Student: A leucine on the target shares a helical patch with two valines, a histidine and several lysines and arginines. How does a 66-residue minibinder meet it? The protein is a ribosomal protein L7/L12 C-terminal domain-containing protein from Nocardioidaceae.

Target: MDSYLDARIAKLEEHVNWLYRQAGHTPPYSVAAAGAAAPGPLRPSEEVLAFIRADKVVHAVKQYRRETGDGLREAKRAVESFVAEYRAGRLR

Starting binder: SNPESFLKIVMRAAGLGDDFLDLVMDEAGTGNPLEQQVDDLADFFPPELAPEAKEALRDFIREALQ

The two are predicted to dock like this:
């Protein structure tokens, strides 16, 4: 349970850090790697969510990769996070 | 029936349908090392698959990537 919340907090910290860098400020959080590229989306697209509702994880990963250009491991991790949020009732 | 059709049937039974094959082809286009590609794709296998079935799927993926 704590590891799920920790992963979500880490994702938010990445987004905040990215926003600070775009504004020309020192990022407030310590994260492993600073990148110039925007982090991935916090919410799935409607297309990805439709696959998640249908319990079609491979289809969701394929769609997410198409939308983001992410590598396979990153896309799978993101989709699994979305599935966990869906099962918890935080995505509809 | 041909071996590729049999593997598609096995993959479908494991929840890995035609979209997984497309995912394999997309991964081939990345230029990543072969065993990294196979490992990343194998992460989609259900954990309950027999080790022999997992190895057969890995071998199929290797052949498809080459």
């Amino acid at each position: 349970m704590d590891s799920y919340l920790d992963a979500r907090i880490a994702k938010l910290e990445e987004h905040v850090n990215w926003l600070y860098r775009q504004a020309g400020h020192t990022p407030p959080y310590s994260v492993a790697a600073a990148g110039a590229a925007a982090p991935g989306p916090l919410r799935p697209s409607e297309e990805v969510l439709a696959f998640i509702r249908a319990d079609k994880v491979v289809h969701a990963v394929k769609q997410y990769r198409r939308e983001t250009g992410d590598g396979l491991r990153e896309a799978k991790r993101a989709v699994e996070s979305f599935v966990a949020e869906y099962r918890a009732g935080r995505l509809r | 029936s041909n071996p590729e059709s049999f593997l598609k049937i096995v993959m479908r039974a494991a929840g890995l349908g035609d979209d997984f094959l497309d995912l394999v082809m997309d991964e081939a286009g990345t230029g990543n090392p072969l065993e990294q590609q196979v490992d990343d794709l194998a992460d989609f296998f259900p954990p309950e698959l027999a080790p022999e079935a997992k190895e057969a799927l890995r071998d199929f993926i290797r052949e498809a990537l080459q």

Tutor: That leucine, L72, touches binder L23 and E27 on helix 2, and D40, L41 and F44 on helix 3. All structures and effects here come from computation, not experiment. Each variant mutates the incumbent, the best binder so far.

Student: Binder D19, on helix 2, touches target V58 and hydrogen-bonds to H59. E27 pairs with target R65, loop residue T30 grazes it, and D39 on helix 3 has no steady partner. Are D19M, E27L, T30Q and D39Y expected to increase affinity?

Tutor: No, a decrease is expected. The binder cannot be placed reliably, so contacts cannot explain why.

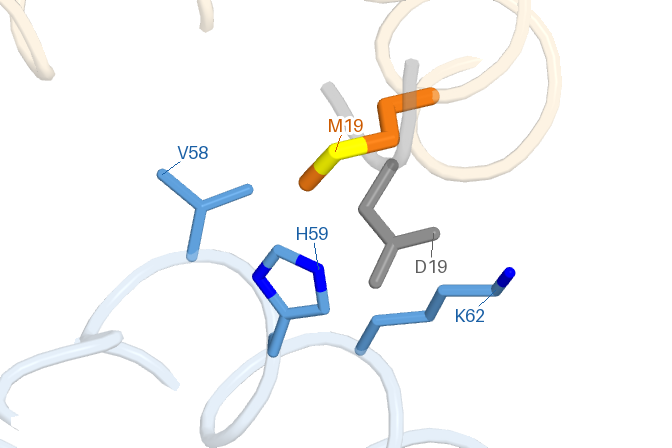
D19M overlaid on the earlier pose near V58, H59 and K62, with the old side chain gray, the new orange and target residues blue. Only one of the repeated predictions is pictured each time, with dashes for its possible hydrogen bonds; the text follows the consensus of the predictions, so the two can differ.

Student: On helix 2, F20 brushes target V58 and L23 rests against L72. Do D19E, F20M and L23F make the binder stickier?

Tutor: Less sticky, the prediction says, with an uncertain pose. Phenylalanine may crowd position 23, though no mutation is isolated.

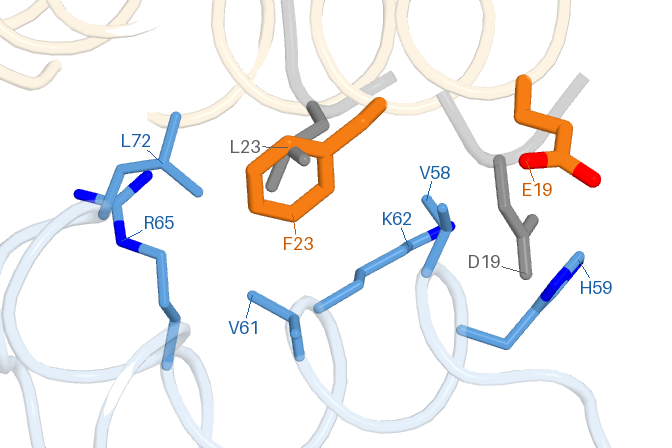
L23F and D19E near target V58, H59 and L72.

Student: D22, on helix 2, forms a salt bridge with target K62, and L41 touches L72. With D19K, D22E and L41I, which way would binding move?

Tutor: Downward, most likely. No dependable pose emerges; target K62 might repel the new lysine.

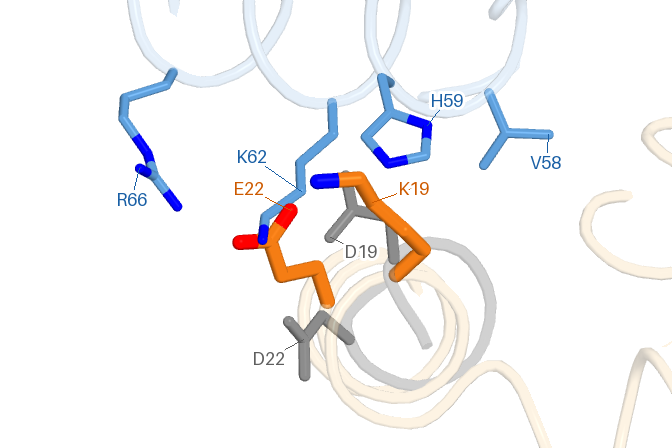
D19K and D22E overlaid on the earlier pose near target H59 and K62.

Student: N2, on helix 1, has no steady target contact. Does pairing N2S with D19A, at the residue bonded to target H59, improve binding, or is it a liability?

Tutor: It improves predicted binding, and both mutations carry forward. A19 still touches H59, without the hydrogen bond or V58 contact. S2 stays uninvolved, so helix-friendly alanine is the likelier contributor.

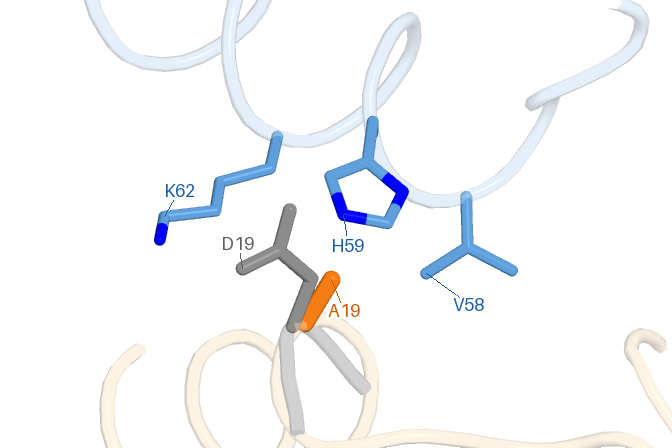
D19A near target V58, H59 and K62.

Student: A19 now touches target H59, and D26 on the same helix skims R65. With A19L and D26N, would binding suffer?

Tutor: Yes, badly, in the prediction, and the placement is unreliable. Extra bulk at 19 or lost charge at 26 could be responsible.

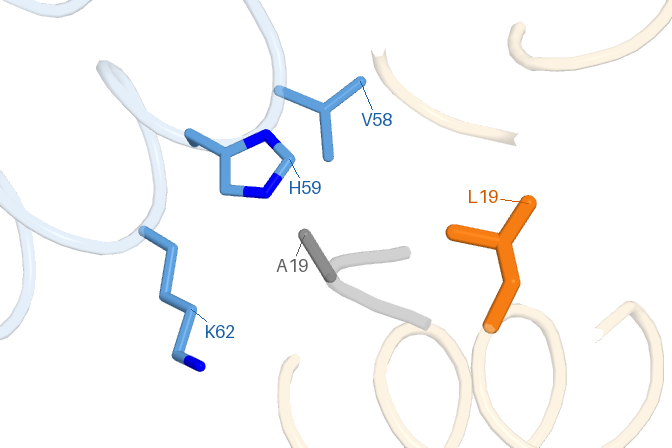
A19L overlaid on the earlier pose near target V58 and H59.

Student: D40 pairs with target R73, while F44 lies against V58, V61, L72 and K76. Do D40N and F44Y make it bind better?

Tutor: No, it is predicted to bind far worse, with no trustworthy pose. Asparagine lacks the charge for R73, and tyrosine may push a hydroxyl into a greasy patch.

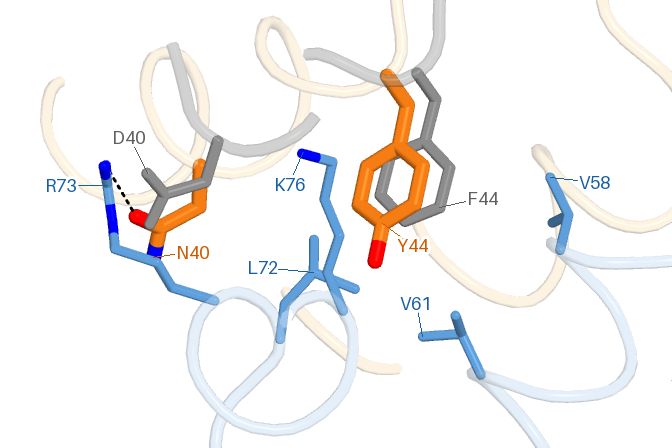
F44Y and D40N near target V58, V61, L72, R73 and K76.

Student: D26 only skims target R65; loop residue G31 and helix 4's A64 lack steady contacts. Are D26E, G31P and A64L expected to raise affinity?

Tutor: Yes, an increase is expected, and this becomes the incumbent. E26 lightly reaches target K62, R65 and R66, and D40 now also nestles against R73. The longer acid may suit that positive cluster, or P31 and L64, still off the interface, may steady the fold.

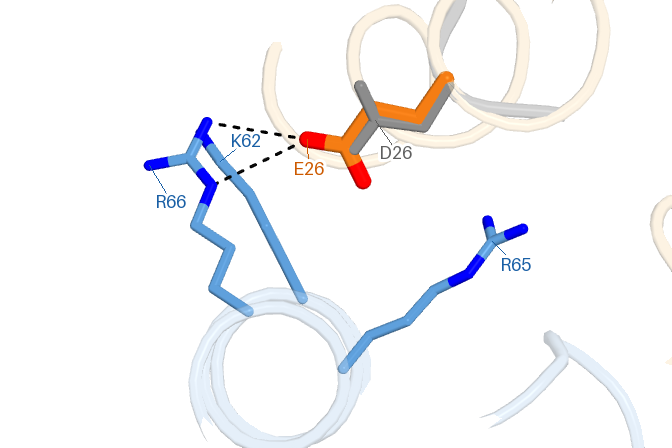
D26E near target K62, R65 and R66.

Student: D22 pairs with target K62, helix 3's D43 pairs with K76, and helix 4's E52 has no steady partner. Do D22E, D43S and E52A make it stickier?

Tutor: Much stickier, by prediction, so all are kept. E22 retains the K62 salt bridge and E26 gains one with it. S43 touches K76 without a charge pair, and A52 stays away. Two glutamates may suit K62 especially well, though D22E also appeared in an earlier losing combination.

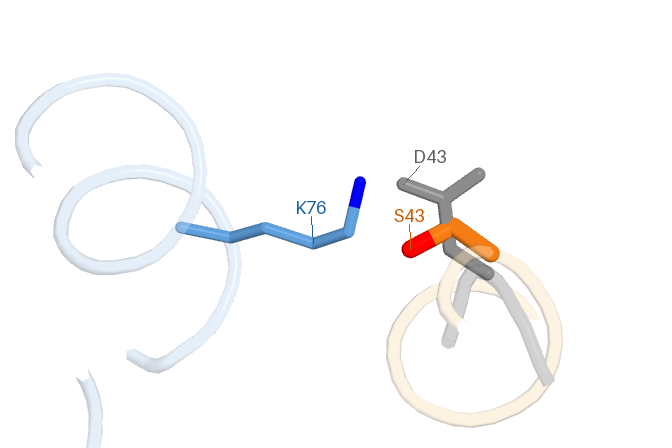
D43S beside target K76.

Student: L23 touches target K62 and L72, E27 pairs with R65 and touches L72, and D40 pairs with R73. Where would L23M, E27Q and D40E send binding?

Tutor: Sharply downward, most likely. Yet M23 adds contacts with target V58 and V61, and E40 keeps its salt bridge. Q27 still touches L72 but leaves R65 unpaired, which may outweigh the extra contacts.

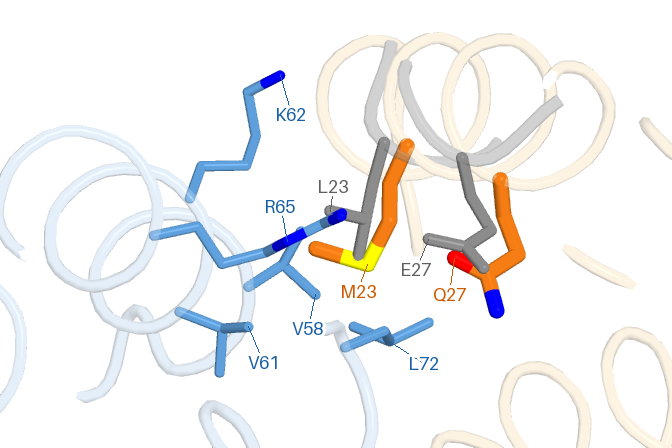
L23M and E27Q near target V58, V61, R65 and L72.

Student: E22 and E26 both pair with target K62, and F44 covers the hydrophobic patch. Are E22Q, E26Q and F44Y an improvement or a liability?

Tutor: A large predicted liability, leaving the pose in doubt. Neutral glutamines cannot form those salt bridges, but tyrosine could share the blame.

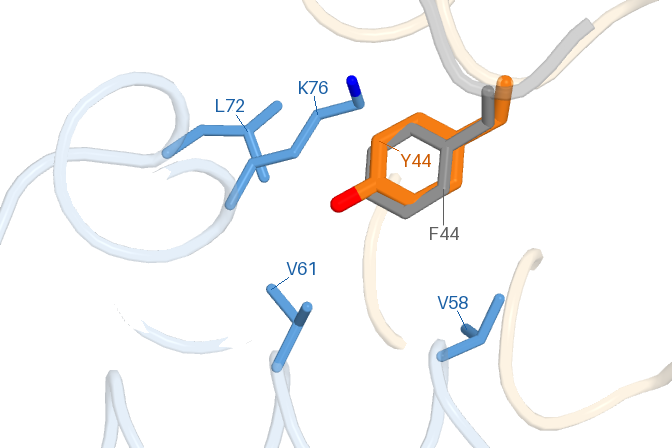
F44Y near target V58, V61, L72 and K76.

Student: A19 touches target H59, and L23 lies between K62 and L72. Would binding suffer with A19G and L23K?

Tutor: Yes, a heavy loss is predicted, without a settled pose. Glycine may loosen helix 2, and lysine would bring positive charge beside K62.

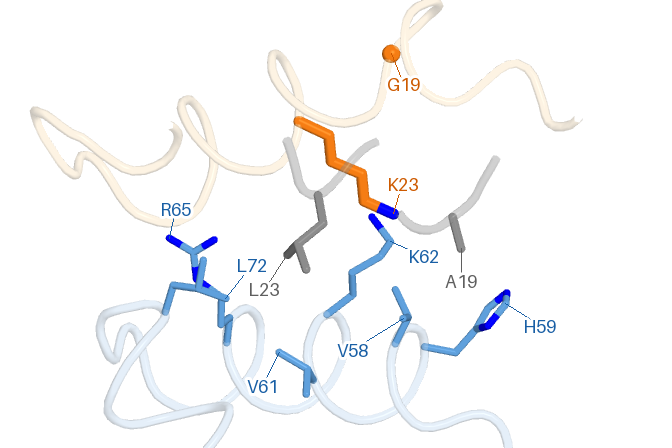
L23K and A19G overlaid on the earlier pose near target H59, K62 and L72.

Student: Loop residue L16 grazes target V58, E27 and D40 pair with R65 and R73, and S43 touches K76. Do L16P, E27R, D40G and S43P make it bind better?

Tutor: No, far worse in the model, which finds no convincing placement. Two acids facing arginines are gone, and glycine and proline could disrupt helix 3.

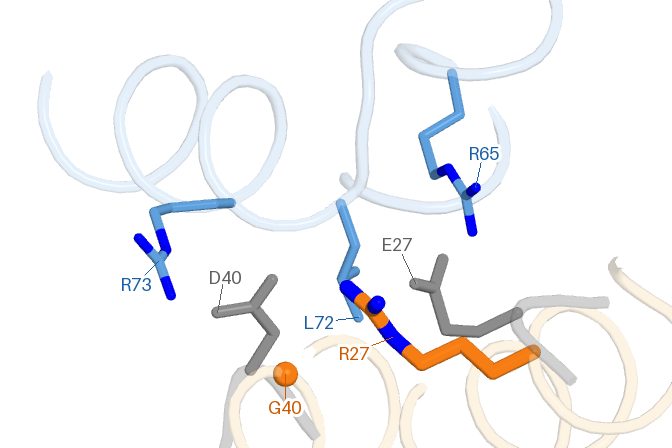
E27R and D40G overlaid on the earlier pose near target R65, L72 and R73.

Student: F20 now rests on target V58, and D40 touches L72 while pairing with R73. Should F20D and D40N increase affinity?

Tutor: No, a large decrease is expected, and the pose is unresolved. Aspartate is probably a poor neighbour for valine, and R73 would again lose its acid.

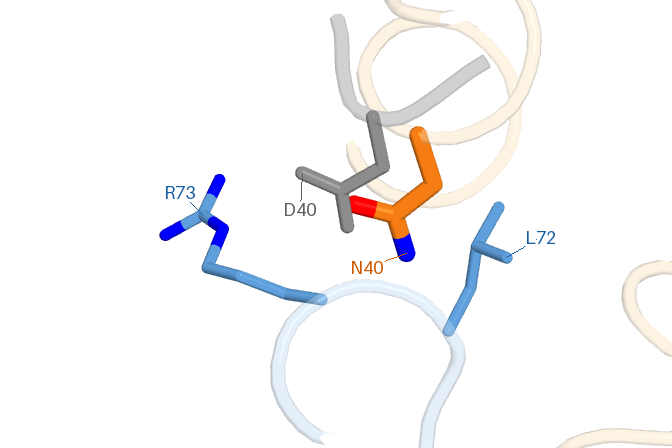
D40N overlaid on the earlier pose near target L72 and R73.

Student: E27 pairs with target R65 and touches L72. K8, D18 and E55, on helices 1, 2 and 4, have no steady contacts. Do K8R, D18E, E27V and E55Q make it stickier?

Tutor: Yes, stickier in the prediction, giving a new incumbent. V27 keeps the L72 contact, E26 takes over the R65 salt bridge, and the other mutated residues stay uninvolved. That handover may explain why this fares better than the E27Q variant, although valine cannot take sole credit.

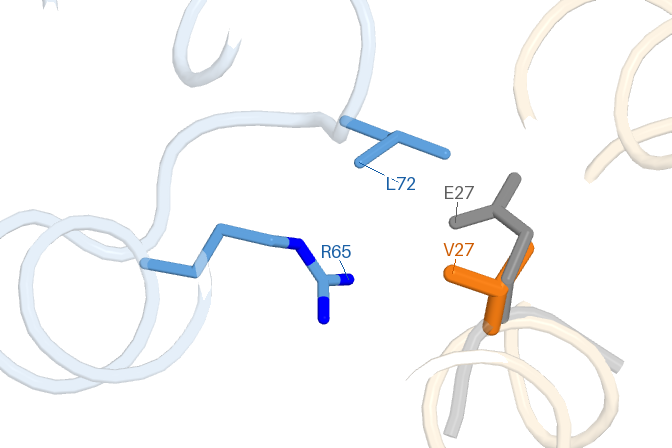
E27V near target R65 and L72.

Student: F20 touches target V58, E22 pairs with K62, and S43 meets K76. Which way would F20H, E22Y and S43I move binding?

Tutor: Steeply downward, most likely, with no reliable pose. A more polar ring by V58 and a missing acid by K62 are plausible causes.

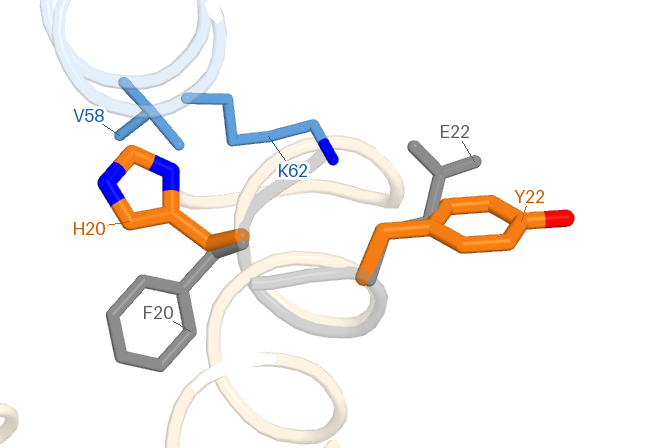
E22Y and F20H overlaid on the earlier pose near target V58 and K62.

Student: A19, E22 and L41 meet target H59, K62 and L72, respectively. Do A19V, E22D and L41F help or hurt?

Tutor: They hurt predicted binding. V19 adds a V58 contact and F41 still touches L72, but D22 only brushes K62, and S43 loses K76. The shorter acid paired with K62 in earlier designs, so the bulkier residues may be shifting the fit.

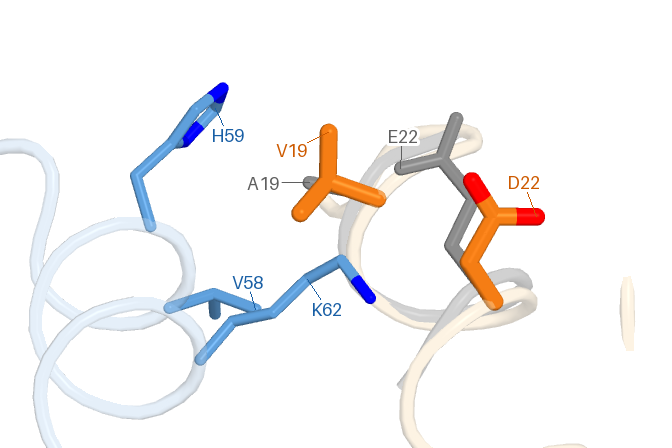
A19V and E22D near target V58, H59 and K62.

Student: A19 sits against target H59, and F44 against V58, V61, L72 and K76. Would binding suffer with A19N and F44S?

Tutor: Yes, severely, according to the model, and the pose is uncertain. Serine is probably too small and polar to cover that patch.

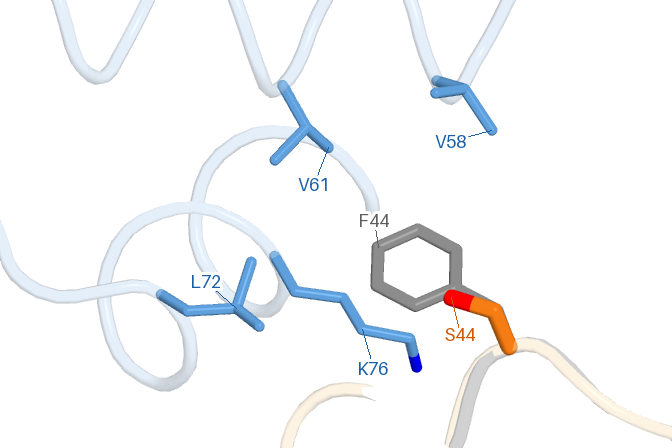
F44S overlaid on the earlier pose near target V58, V61, L72 and K76.

Student: Besides those contacts of A19 and F44, E22 pairs with target K62 and V27 touches L72. Do A19L, E22R, V27F and F44K make it bind better?

Tutor: No, predicted binding is far worse, with no clear placement. New positive charges would face target K62 and K76, and the hydrophobic patch would lose its ring.

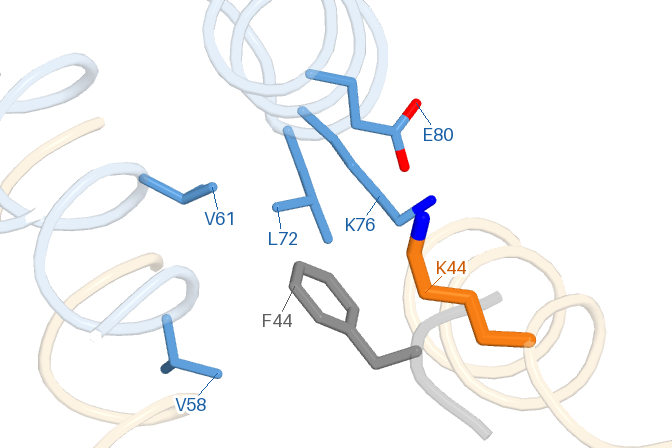
F44K overlaid on the earlier pose near target V58, V61, L72, K76 and E80.

Student: Which design comes out best?

Tutor: The incumbent that acquired E27V. Its modelled interface is confident, and it is predicted to bind far better than the start.

Final binder: SSPESFLRIVMRAAGLGEAFLELVMEVAGTPNPLEQQVDDLASFFPPELAPAAKQALRDFIRELLQ

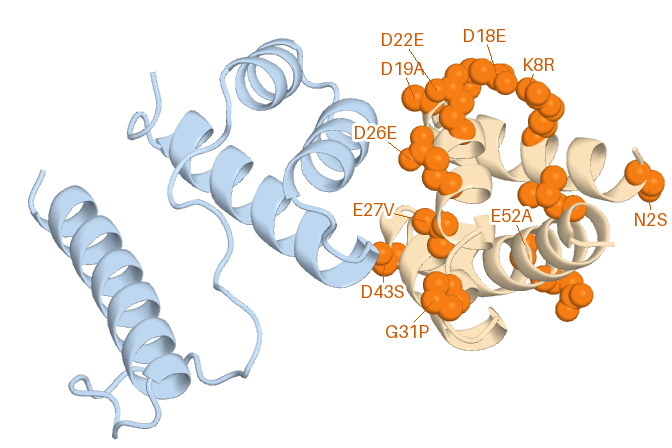
The final complex, with the target pale blue, the binder pale orange and side chains that differ from the start as orange spheres.

Student: So what does this target want?

Tutor: The predictions favor a hydrophobic centre edged with acids. Binder F44 covers target V58, V61, L72 and K76, while L23, V27 and L41 gather around L72, and F20 meets V58. Glutamates at binder 22 and 26 engage target K62, the latter also R65, and aspartate at 40 pairs with R73. Small residues appear to suffice at the edges: alanine at 19 by target H59, and serine at 43 by K76.

They disfavor positive charges facing this site, polar replacements at 20 or 44, extra bulk at 19 or 23, helix-breaking residues in the contact helices, and removing the acids at 22, 26 or 40. Because mutations always came in groups, these preferences remain inferences.